Researcher: The target is a response regulator with a CheY-like receiver domain and a winged-helix DNA-binding domain, from the Bacteroidota/Chlorobiota group.
Target sequence: MQKANILVVEDDPNLGQILQEYLQVKGYTTRLAVNGLLGLHAFEQESFDLCLLDVMLPQMDGFTLAEKIRARNQQVPIIFLTAKSLKEDTLNGFRLGADDYITKPFSLEELLLRIQAILRRSSSAISATPEGPLQIGRYVFMPQQQELKIEGGESTSLTAKEAALLKMLAERKGQTLDRTEALNAIWHNDSYFNARSMDVYITKLRKLLRQDPRLQILSVRGEGFKLVELDDFV
Starting binder, the first working design: NRYEEKLEMISNFLFELFEDVMESLPKMTLEEFERLYELFKRMLERYGEEIPELRLIFEVLEEVREFFEREERRR

A model of the two together, with the target as the first chain:
Amino acid sequence: MQKANILVVEDDPNLGQILQEYLQVKGYTTRLAVNGLLGLHAFEQESFDLCLLDVMLPQMDGFTLAEKIRARNQQVPIIFLTAKSLKEDTLNGFRLGADDYITKPFSLEELLLRIQAILRRSSSAISATPEGPLQIGRYVFMPQQQELKIEGGESTSLTAKEAALLKMLAERKGQTLDRTEALNAIWHNDSYFNARSMDVYITKLRKLLRQDPRLQILSVRGEGFKLVELDDFV
Amino acid sequence: NRYEEKLEMISNFLFELFEDVMESLPKMTLEEFERLYELFKRMLERYGEEIPELRLIFEVLEEVREFFEREERRR
């Protein structure tokens, strides 16, 4: 019924196209502009319900673009995509001109939730399971926050299904997680395409755990997967 | 470094898009799927060396594409 129209201004055409396709799958109409001047031109030609602006844009930076958009429409919501290296006091100076800021790197789920909050749409699935941190080799995994952090290092955000799968593997460390059990628990059925999707998730989790070479996710032929921690002297 | 951060973002975005495509399959038209399939094909060509999991993602999408083609022939 309502199709919110979103202006996306992002100078990387691959990132921009991925953002555009994601938002379109989620039911939004999107217009992608690859620089600030084209973004302003698009804003002048069409009506938008929200603007998603990268701060670091060629030709016209995102803050300048936002000022020009505000000169034309005081009410349209603006979300900035900002670099983590910007200082808090610099961001404080711009918060009065924007409805929200999202720090790179960010997840598409995080972006979607912020868009929905600004457009007053409710879409959250509420997790009812309280979970404490799990130690996985050198990693600390926080299932409720969907975050994985290596000892002395940076945190990584996980999607809900990634986090659920990692939790099931960690709880059964050293033991086989049954493929059908995982599919039914996380995907709610064990269809062929869900099984193929799970293979992609396993590949992604292997990549996420690479910084501790003692950790491995083994494929157990015909059964499922097993998270193991190897001895150093092997 | 800004390129490595961009690459990480692209990798994570493509994975999240893949999740959403696979969840949306029952409601997705062939035309919608073809558009997304072509996006992933371009991303594999551009980033396949740097984002190795794209190869498995694309293999899964090829299987889905073959499924859609079989369903078209059955009509």
């Amino acid at each position: 019924m309502q199709k919110a129209n979103i202006l996306v201004v992002e100078d990387d055409p691959n990132l921009g196209q991925i953002l555009q396709e994601y938002l379109q799958v989620k039911g939004y109409t999107t217009r992608l502009a690859v620089n600030g001047l084209l973004g302003l031109h698009a804003f002048e030609q069409e009506s938008f319900d929200l603007c998603l602006l990268d701060v670091m844009l060629p030709q016209m930076d995102g803050f300048t673009l936002a000022e020009k958009i505000r000169a034309r429409n005081q009410q349209v919501p603006i979300i900035f995509l900002t670099a983590k290296s910007l200082k808090e006091d610099t961001l404080n100076g711009f918060r009065l001109g924007a409805d929200d800021y999202i720090t790179k790197p960010f997840s598409l789920e995080e972006l979607l939730l912020r868009i929905q909050a600004i457009l007053r749409r409710s879409s959250s699935a509420i997790s009812a399971t309280p979970e404490g941190p799990l130690q996985i080799g050198r990693y600390v995994f926080m299932p409720q926050q969907q975050e994985l952090k290596i000892e002395g290092g940076e945190s990584t955000s996980l999607t809900a299904k990634e986090a659920a799968l990692l939790k099931m593997l960690a709880e059964r460390k050293g033991q086989t997680l049954d493929r059908t059990e995982a599919l039914n628990a996380i995907w709610h059925n064990d269809s062929y395409f869900n099984a193929r999707s799970m293979d992609v998730y396993i590949t992604k989790l292997r990549k996420l755990l690479r910084q501790d070479p003692r950790l491995q996710i083994l494929s157990v032929r015909g059964e499922g997967f097993k998270l193991v921690e190897l001895d150093d002297f092997v | 470094n800004r390129y490595e951060e961009k690459l990480e973002m692209i990798s994570n975005f493509l994975f999240e898009l893949f999740e959403d495509v696979m969840e949306s399959l029952p409601k997705m038209t062939l035309e919608e799927f073809e558009r997304l399939y072509e996006l992933f094909k371009r991303m594999l060509e551009r980033y396949g060396e740097e984002i190795p999991e794209l190869r498995l993602i694309f293999e899964v999408l090829e299987e889905v594409r073959e499924f859609f083609e079989r369903e078209e022939r059955r009509r």
Every structure and every effect on binding discussed here is a computer prediction, not a measurement. The first change is L56P, in the binder's helix 3. What does it do?

Modeller: The mutant ranks level with the working design, which stays as it is. Binder Leu56 rests against the target's Asp199 and Val200; Pro56 keeps only slight contact with Val200 and Thr203. The flat result suggests that Leu56's contacts contribute little to predicted binding. Proline usually disturbs a helix, and the contacts don't show why no cost appears here.

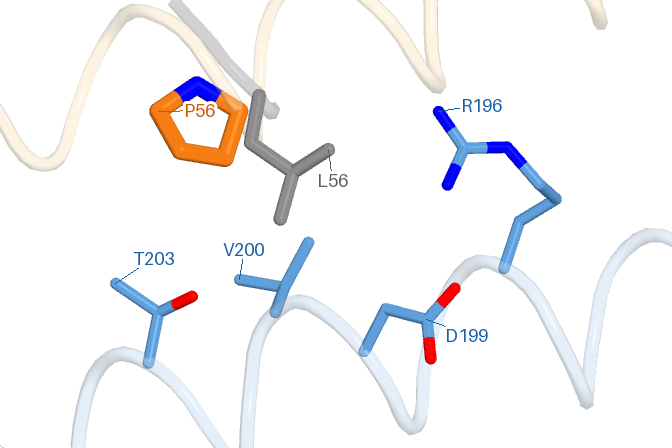
Close-up of L56P, with the old side chain in gray, the new one in orange and the target's Arg196, Asp199, Val200 and Thr203 in blue. The close-ups each come from a single predicted structure, whose polar contacts are dashed; some don't hold up in repeat predictions, and the text doesn't count them.

Researcher: Staying in helix 3, what about E63A? It swaps a charged side chain for a very small one.

Modeller: No real difference is expected, so the change isn't carried forward. Glu63 has a salt bridge with the target's Arg196 and a hydrogen bond to Tyr192. Ala63 gives up both and only grazes Tyr192, Phe193 and Arg196. Perhaps these polar contacts are worth little overall in the prediction.

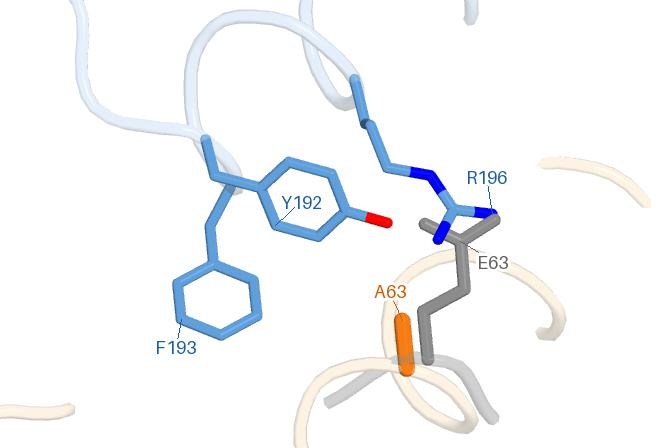
Close-up of E63A beside the target's Tyr192, Phe193 and Arg196.

Researcher: Now helix 1. Phe13 sits among the target's Leu15, Ile18, Leu19, Phe106, Ser107 and Leu108. What happens with F13M?

Modeller: This mutant also ranks about the same, and Phe13 stays. The model doesn't place the Met13 side chain reliably, so its contacts can't be compared with those of Phe13. One possible reading is that another greasy side chain is tolerated here.

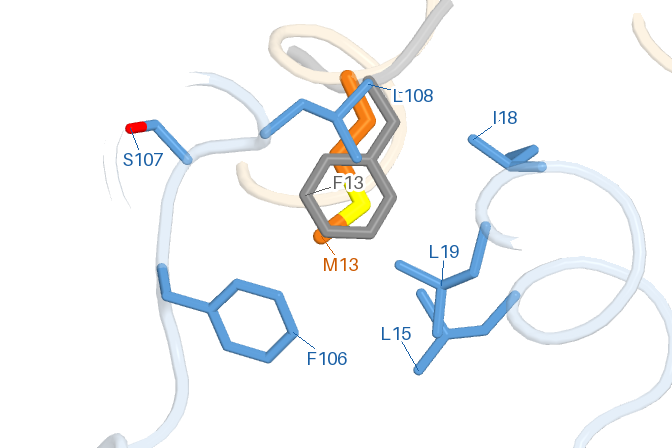
Close-up of F13M among the target's Leu15, Ile18, Leu19, Phe106, Ser107 and Leu108.

Researcher: Further along helix 1, Asp20 forms a salt bridge with the target's Lys26. What does D20A do?

Modeller: It ranks far higher and becomes the working design. The salt bridge goes, and Ala20 lies against the target's Tyr22 and Val25 instead. A small, uncharged side chain probably suits those two neighbors better than an acid does, even at the price of the ion pair.

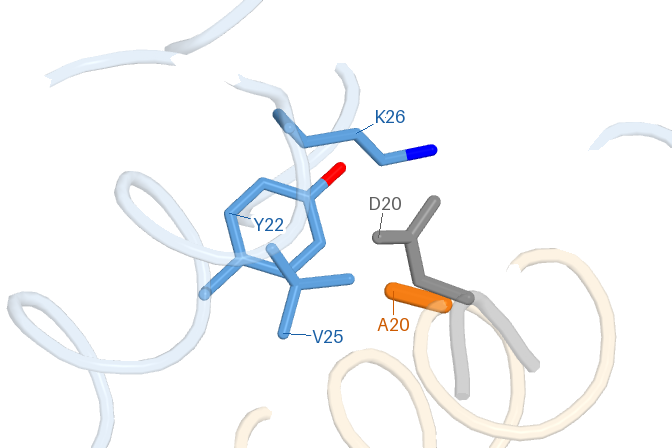
Close-up of D20A beside the target's Tyr22, Val25 and Lys26.

Researcher: Next, three changes together: K6E and A20M in helix 1, and E63N in helix 3. How does that mutant fare?

Modeller: It is expected to hurt, so all three are dropped. Lys6 pairs with the target's Asp12, whereas Glu6 puts a second negative charge near it. Met20 keeps Tyr22 and Val25 and adds Lys26. Asn63 loses Glu63's contacts with Tyr192 and Arg196. Repulsion at Asp12 is a plausible contributor, but nothing here separates the three changes.

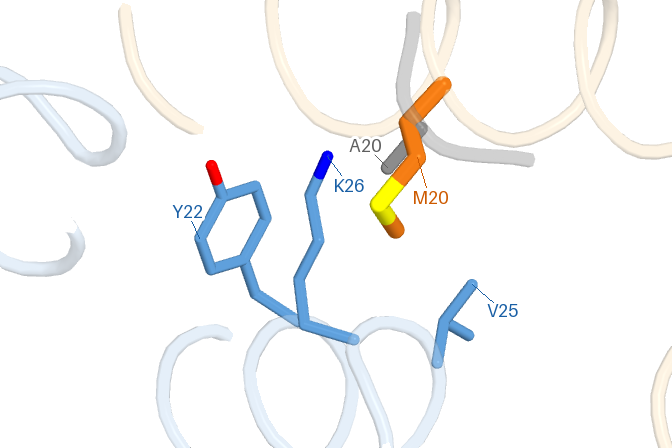
Close-up of A20M, one of the three changes, beside the target's Tyr22, Val25 and Lys26.

Researcher: And K6Y alone, near the start of helix 1?

Modeller: That one ranks higher, and the working design now carries Tyr6. Lys6's salt bridge with the target's Asp12 is replaced by hydrogen bonds to Asp12 and Asn14, and the side chain also rests against Asp12 and Leu15. Tyrosine probably suits this mixed patch because it offers both an aromatic ring and a polar hydroxyl.

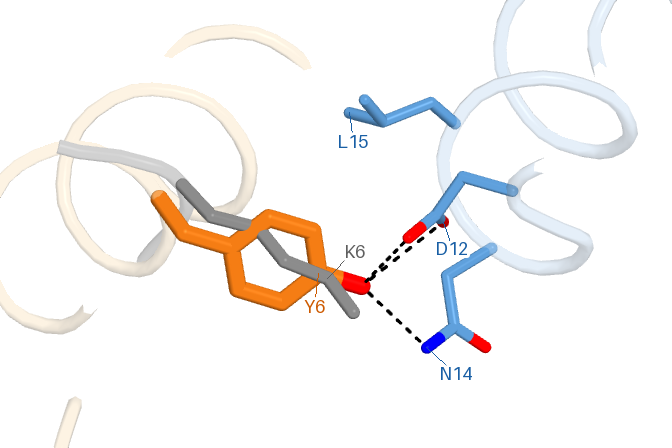
Close-up of K6Y beside the target's Asp12, Asn14 and Leu15.

Researcher: Back to position 13, this time with the larger aromatic: F13W.

Modeller: The two rank level, so Phe13 remains. Trp13 touches the same target residues as Phe13, namely Leu15, Ile18, Leu19, Phe106 and Leu108, and adds a hydrogen bond to the backbone of Phe106. Since Phe13 already covers this greasy surface, the extra bond may add little by itself.

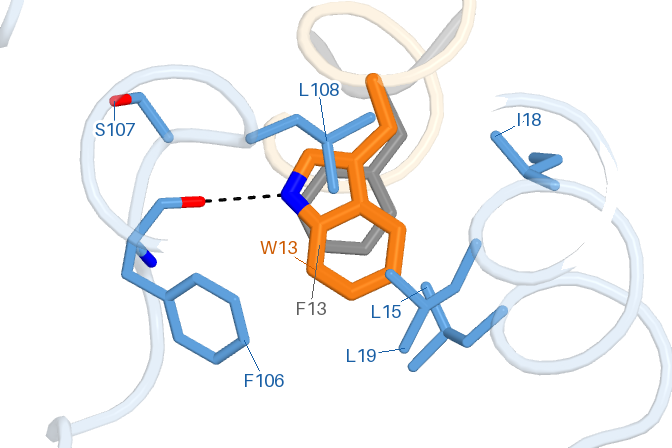
Close-up of F13W among the target's Leu15, Ile18, Leu19, Phe106, Ser107 and Leu108.

Researcher: Its neighbor Asn12 hydrogen-bonds to the target's Lys204. What does N12M do?

Modeller: The mutant ranks higher and becomes the working design. Met12 gives up the bond to Lys204 and lies against Ser107 instead. A longer, greasier side chain may simply make better use of this spot, though one new contact is thin evidence for the reason.

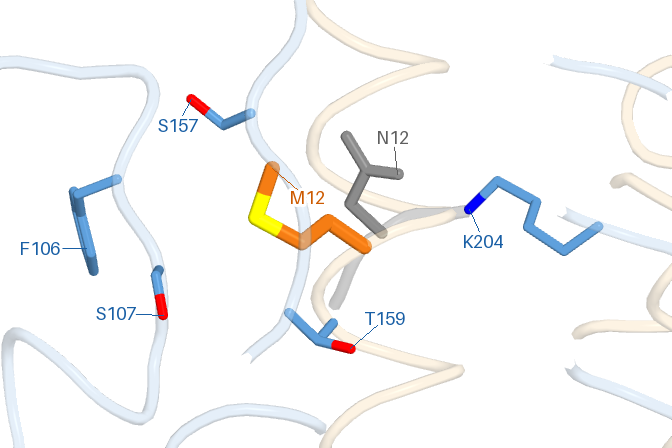
Close-up of N12M with the target's Phe106, Ser107, Ser157, Thr159 and Lys204.

Researcher: Glu19, also in helix 1, sits near the target's Glu109, a like charge. Does E19R change matters?

Modeller: Not noticeably; the ranking barely moves and Glu19 stays. Arg19 forms a salt bridge with Glu109, but Glu19's contact with Lys161 and its hydrogen bond to Tyr201 are lost. The gain and the losses may roughly cancel.

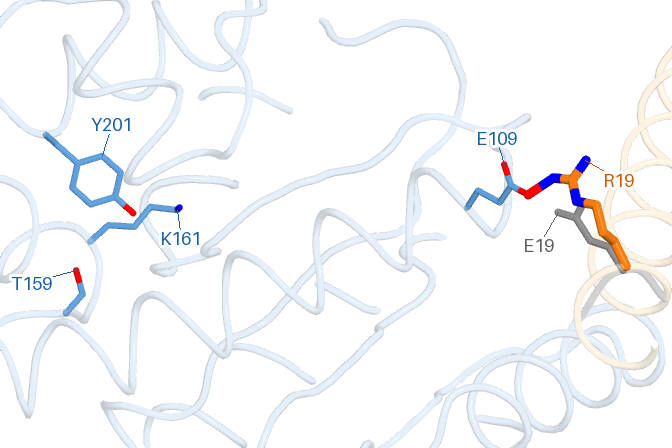
Close-up of E19R with the target's Glu109, Thr159, Lys161 and Tyr201.

Researcher: What about R46E in helix 2? Arg46 has no lasting contact with the target.

Modeller: Again the prediction is a tie, and Arg46 is kept. Glu46 does pick up a hydrogen bond to the target's Asn14. One added polar contact seems to count for little here.

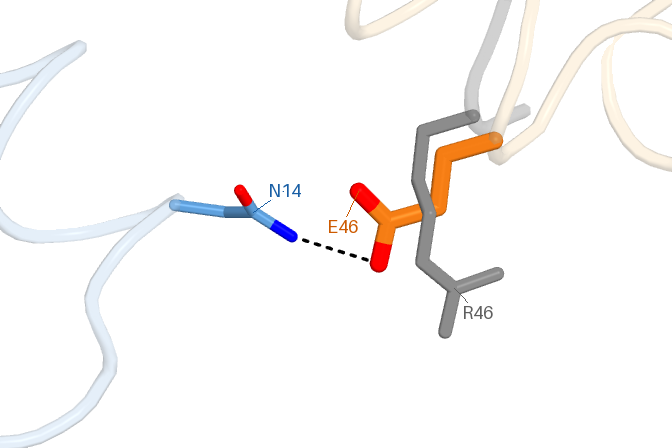
Close-up of R46E beside the target's Asn14.

Researcher: Three helix 1 changes come next as a set: R2E, F13W and E19R. What is predicted?

Modeller: The set is expected to help, and all three enter the working design. Trp13 gains contact with the target's Leu19 and a hydrogen bond to the backbone of Phe106. Arg19 leaves behind Glu19's like-charge proximity to Glu109, along with its contacts to Lys161 and Tyr201, and settles on no partner. Residue 2 touches nothing before or after. F13W and E19R each ranked level when tried alone, and R2E has no test of its own, so the gain belongs to the set and its source stays open.

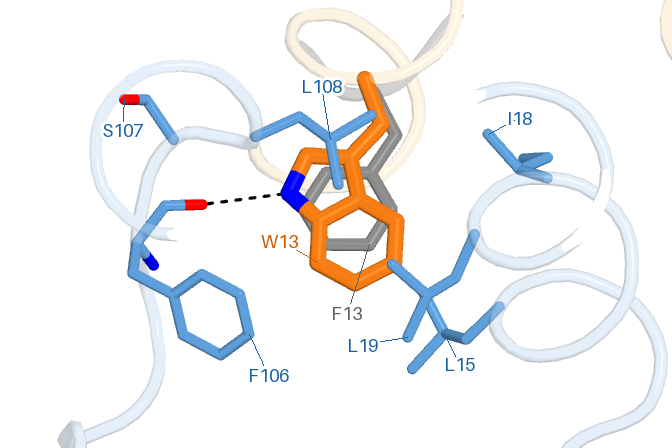
Close-up of F13W, one of the three changes, among the target's Leu15, Ile18, Leu19, Phe106, Ser107 and Leu108.

Researcher: Another set: M9Q in helix 1, with M43E and R46E in helix 2.

Modeller: This mutant ranks lower, so none of the three is kept. Met9 lies against the target's Leu15, Lys104 and Pro105; Gln9 keeps only Pro105 and adds a hydrogen bond to the backbone of Phe106. Met43 rests on Asn14, while Glu43 hydrogen-bonds to it. Residue 46 has little contact either way, and R46E alone ranked level earlier. Losing greasy contact at 9 or 43 may be the cost, but the two aren't separated.

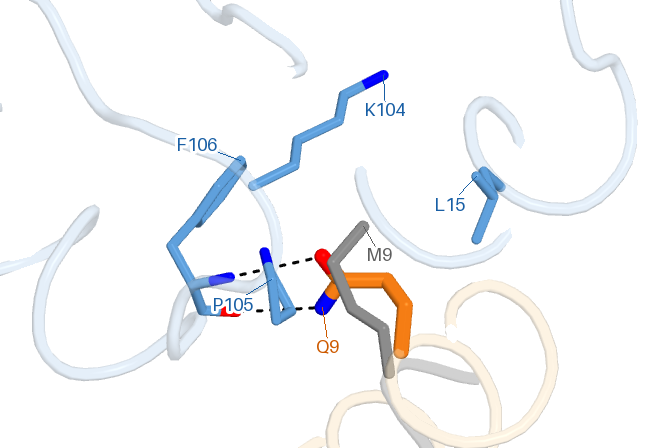
Close-up of M9Q, one of the three changes, beside the target's Leu15, Lys104, Pro105 and Phe106.

Researcher: In helix 2, Leu39 lies against the target's Gln17, Ile18 and Glu21. How does L39Y do?

Modeller: It ranks far lower, and Leu39 stays. Tyr39 still meets Gln17 and Ile18 but loses Glu21. Nearby, binder Arg35 also loses packing against Glu21, and Met43 comes off Asn14. The bulkier ring is probably a poor fit in this space.

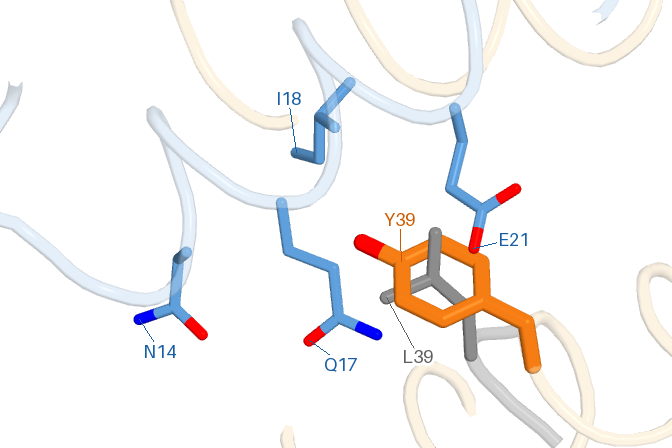
Close-up of L39Y beside the target's Asn14, Gln17, Ile18 and Glu21.

Researcher: Position 6 again: Y6N, which keeps a polar group but loses the ring.

Modeller: The change is expected to hurt, so Tyr6 remains. Its hydrogen bonds to the target's Asp12 and Asn14 vanish, as does its contact with Leu15, and Asn6 finds no stable replacement. Asparagine is probably too short to do tyrosine's job here.

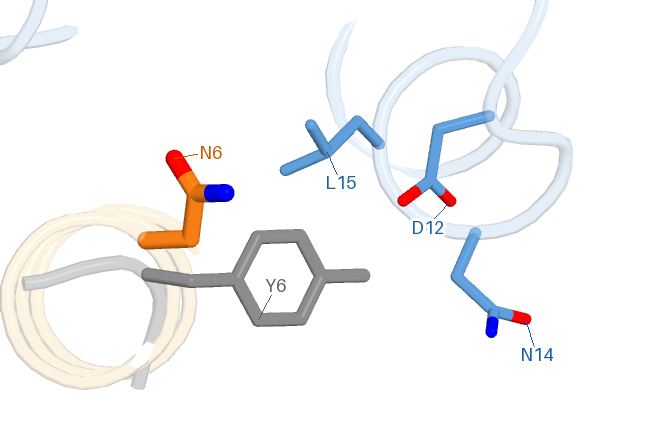
Close-up of Y6N beside the target's Asp12, Asn14 and Leu15.

Researcher: And A20R, which puts a long, positive side chain where Ala20 touches the target's Tyr22?

Modeller: The mutant ranks far lower and Ala20 is retained. Arg20 does form a salt bridge with Glu109 and touches Tyr22, yet it also brings its positive charge close to Lys26. That repulsion, in a place where a small side chain sits well, may outweigh the new ion pair.

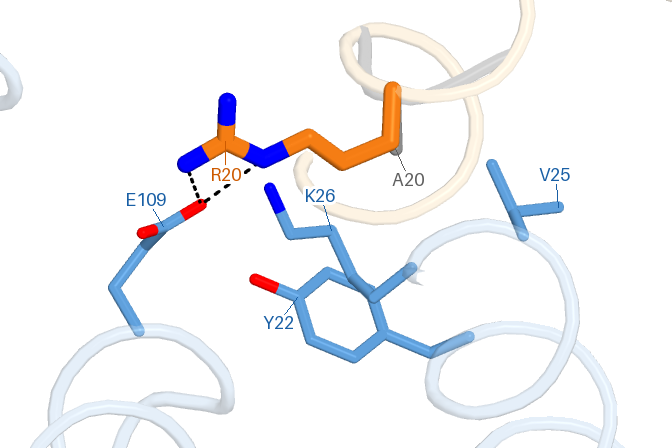
Close-up of A20R beside the target's Tyr22, Val25, Lys26 and Glu109, with the old binder laid onto the new pose.

Researcher: Next is E16D in helix 1, the same charge on a shorter side chain.

Modeller: It makes no clear difference, so Glu16 stays. Glu16 hydrogen-bonds to the backbone of the target's Leu108 and Glu109 and touches Ser107. Asp16 keeps the bond to Leu108 but loses the other two contacts. The retained bond may be the part that matters most.

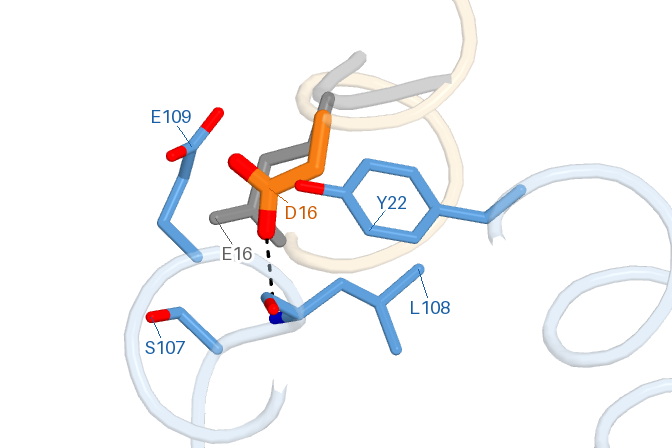
Close-up of E16D beside the target's Tyr22, Ser107, Leu108 and Glu109.

Researcher: Which design ends up best?

Modeller: The working design carrying R2E, K6Y, N12M, F13W, E19R and D20A. It ranks far higher than the starting binder, with a confidently modelled interface.
Final binder: NEYEEYLEMISMWLFELFRAVMESLPKMTLEEFERLYELFKRMLERYGEEIPELRLIFEVLEEVREFFEREERRR

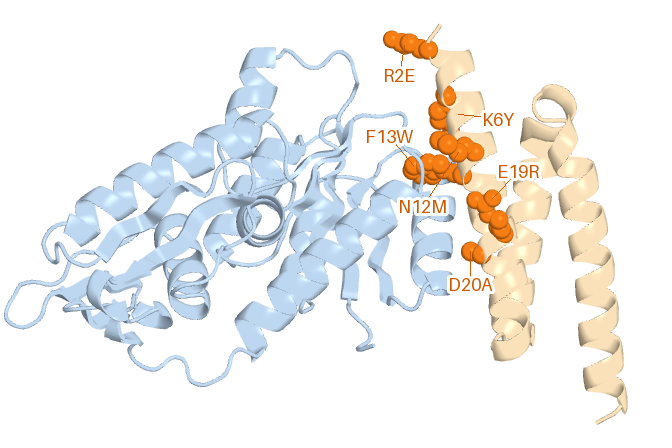
The whole final complex, with the target in pale blue, the binder in pale orange and the side chains that differ from the start as orange spheres.

Researcher: So what does this target want from a binder?

Modeller: The predictions favor a mostly greasy face on helices 1 and 2, set against the target's Leu15, Ile18, Tyr22 and Phe106. Position 20 wants something small and uncharged: alanine ranks far above both aspartate and arginine, even though each of those forms a salt bridge. Position 6 favors tyrosine over lysine or asparagine, and an acid near Asp12 looks risky, though it was tried only in a set. Position 12 favors methionine over asparagine. Position 39 should stay leucine rather than tyrosine.

Position 13 accepts phenylalanine, methionine or tryptophan about equally when changed alone, and position 16 accepts either acid. Methionine at 9 and 43 looks worth keeping, with the doubt that those two were changed together. In helix 3, L56P and E63A cost nothing noticeable, so contacts there seem less important. Above all, avoid judging a change by its salt bridges or hydrogen bonds alone: here, fit and charge around the side chain often appear to matter more.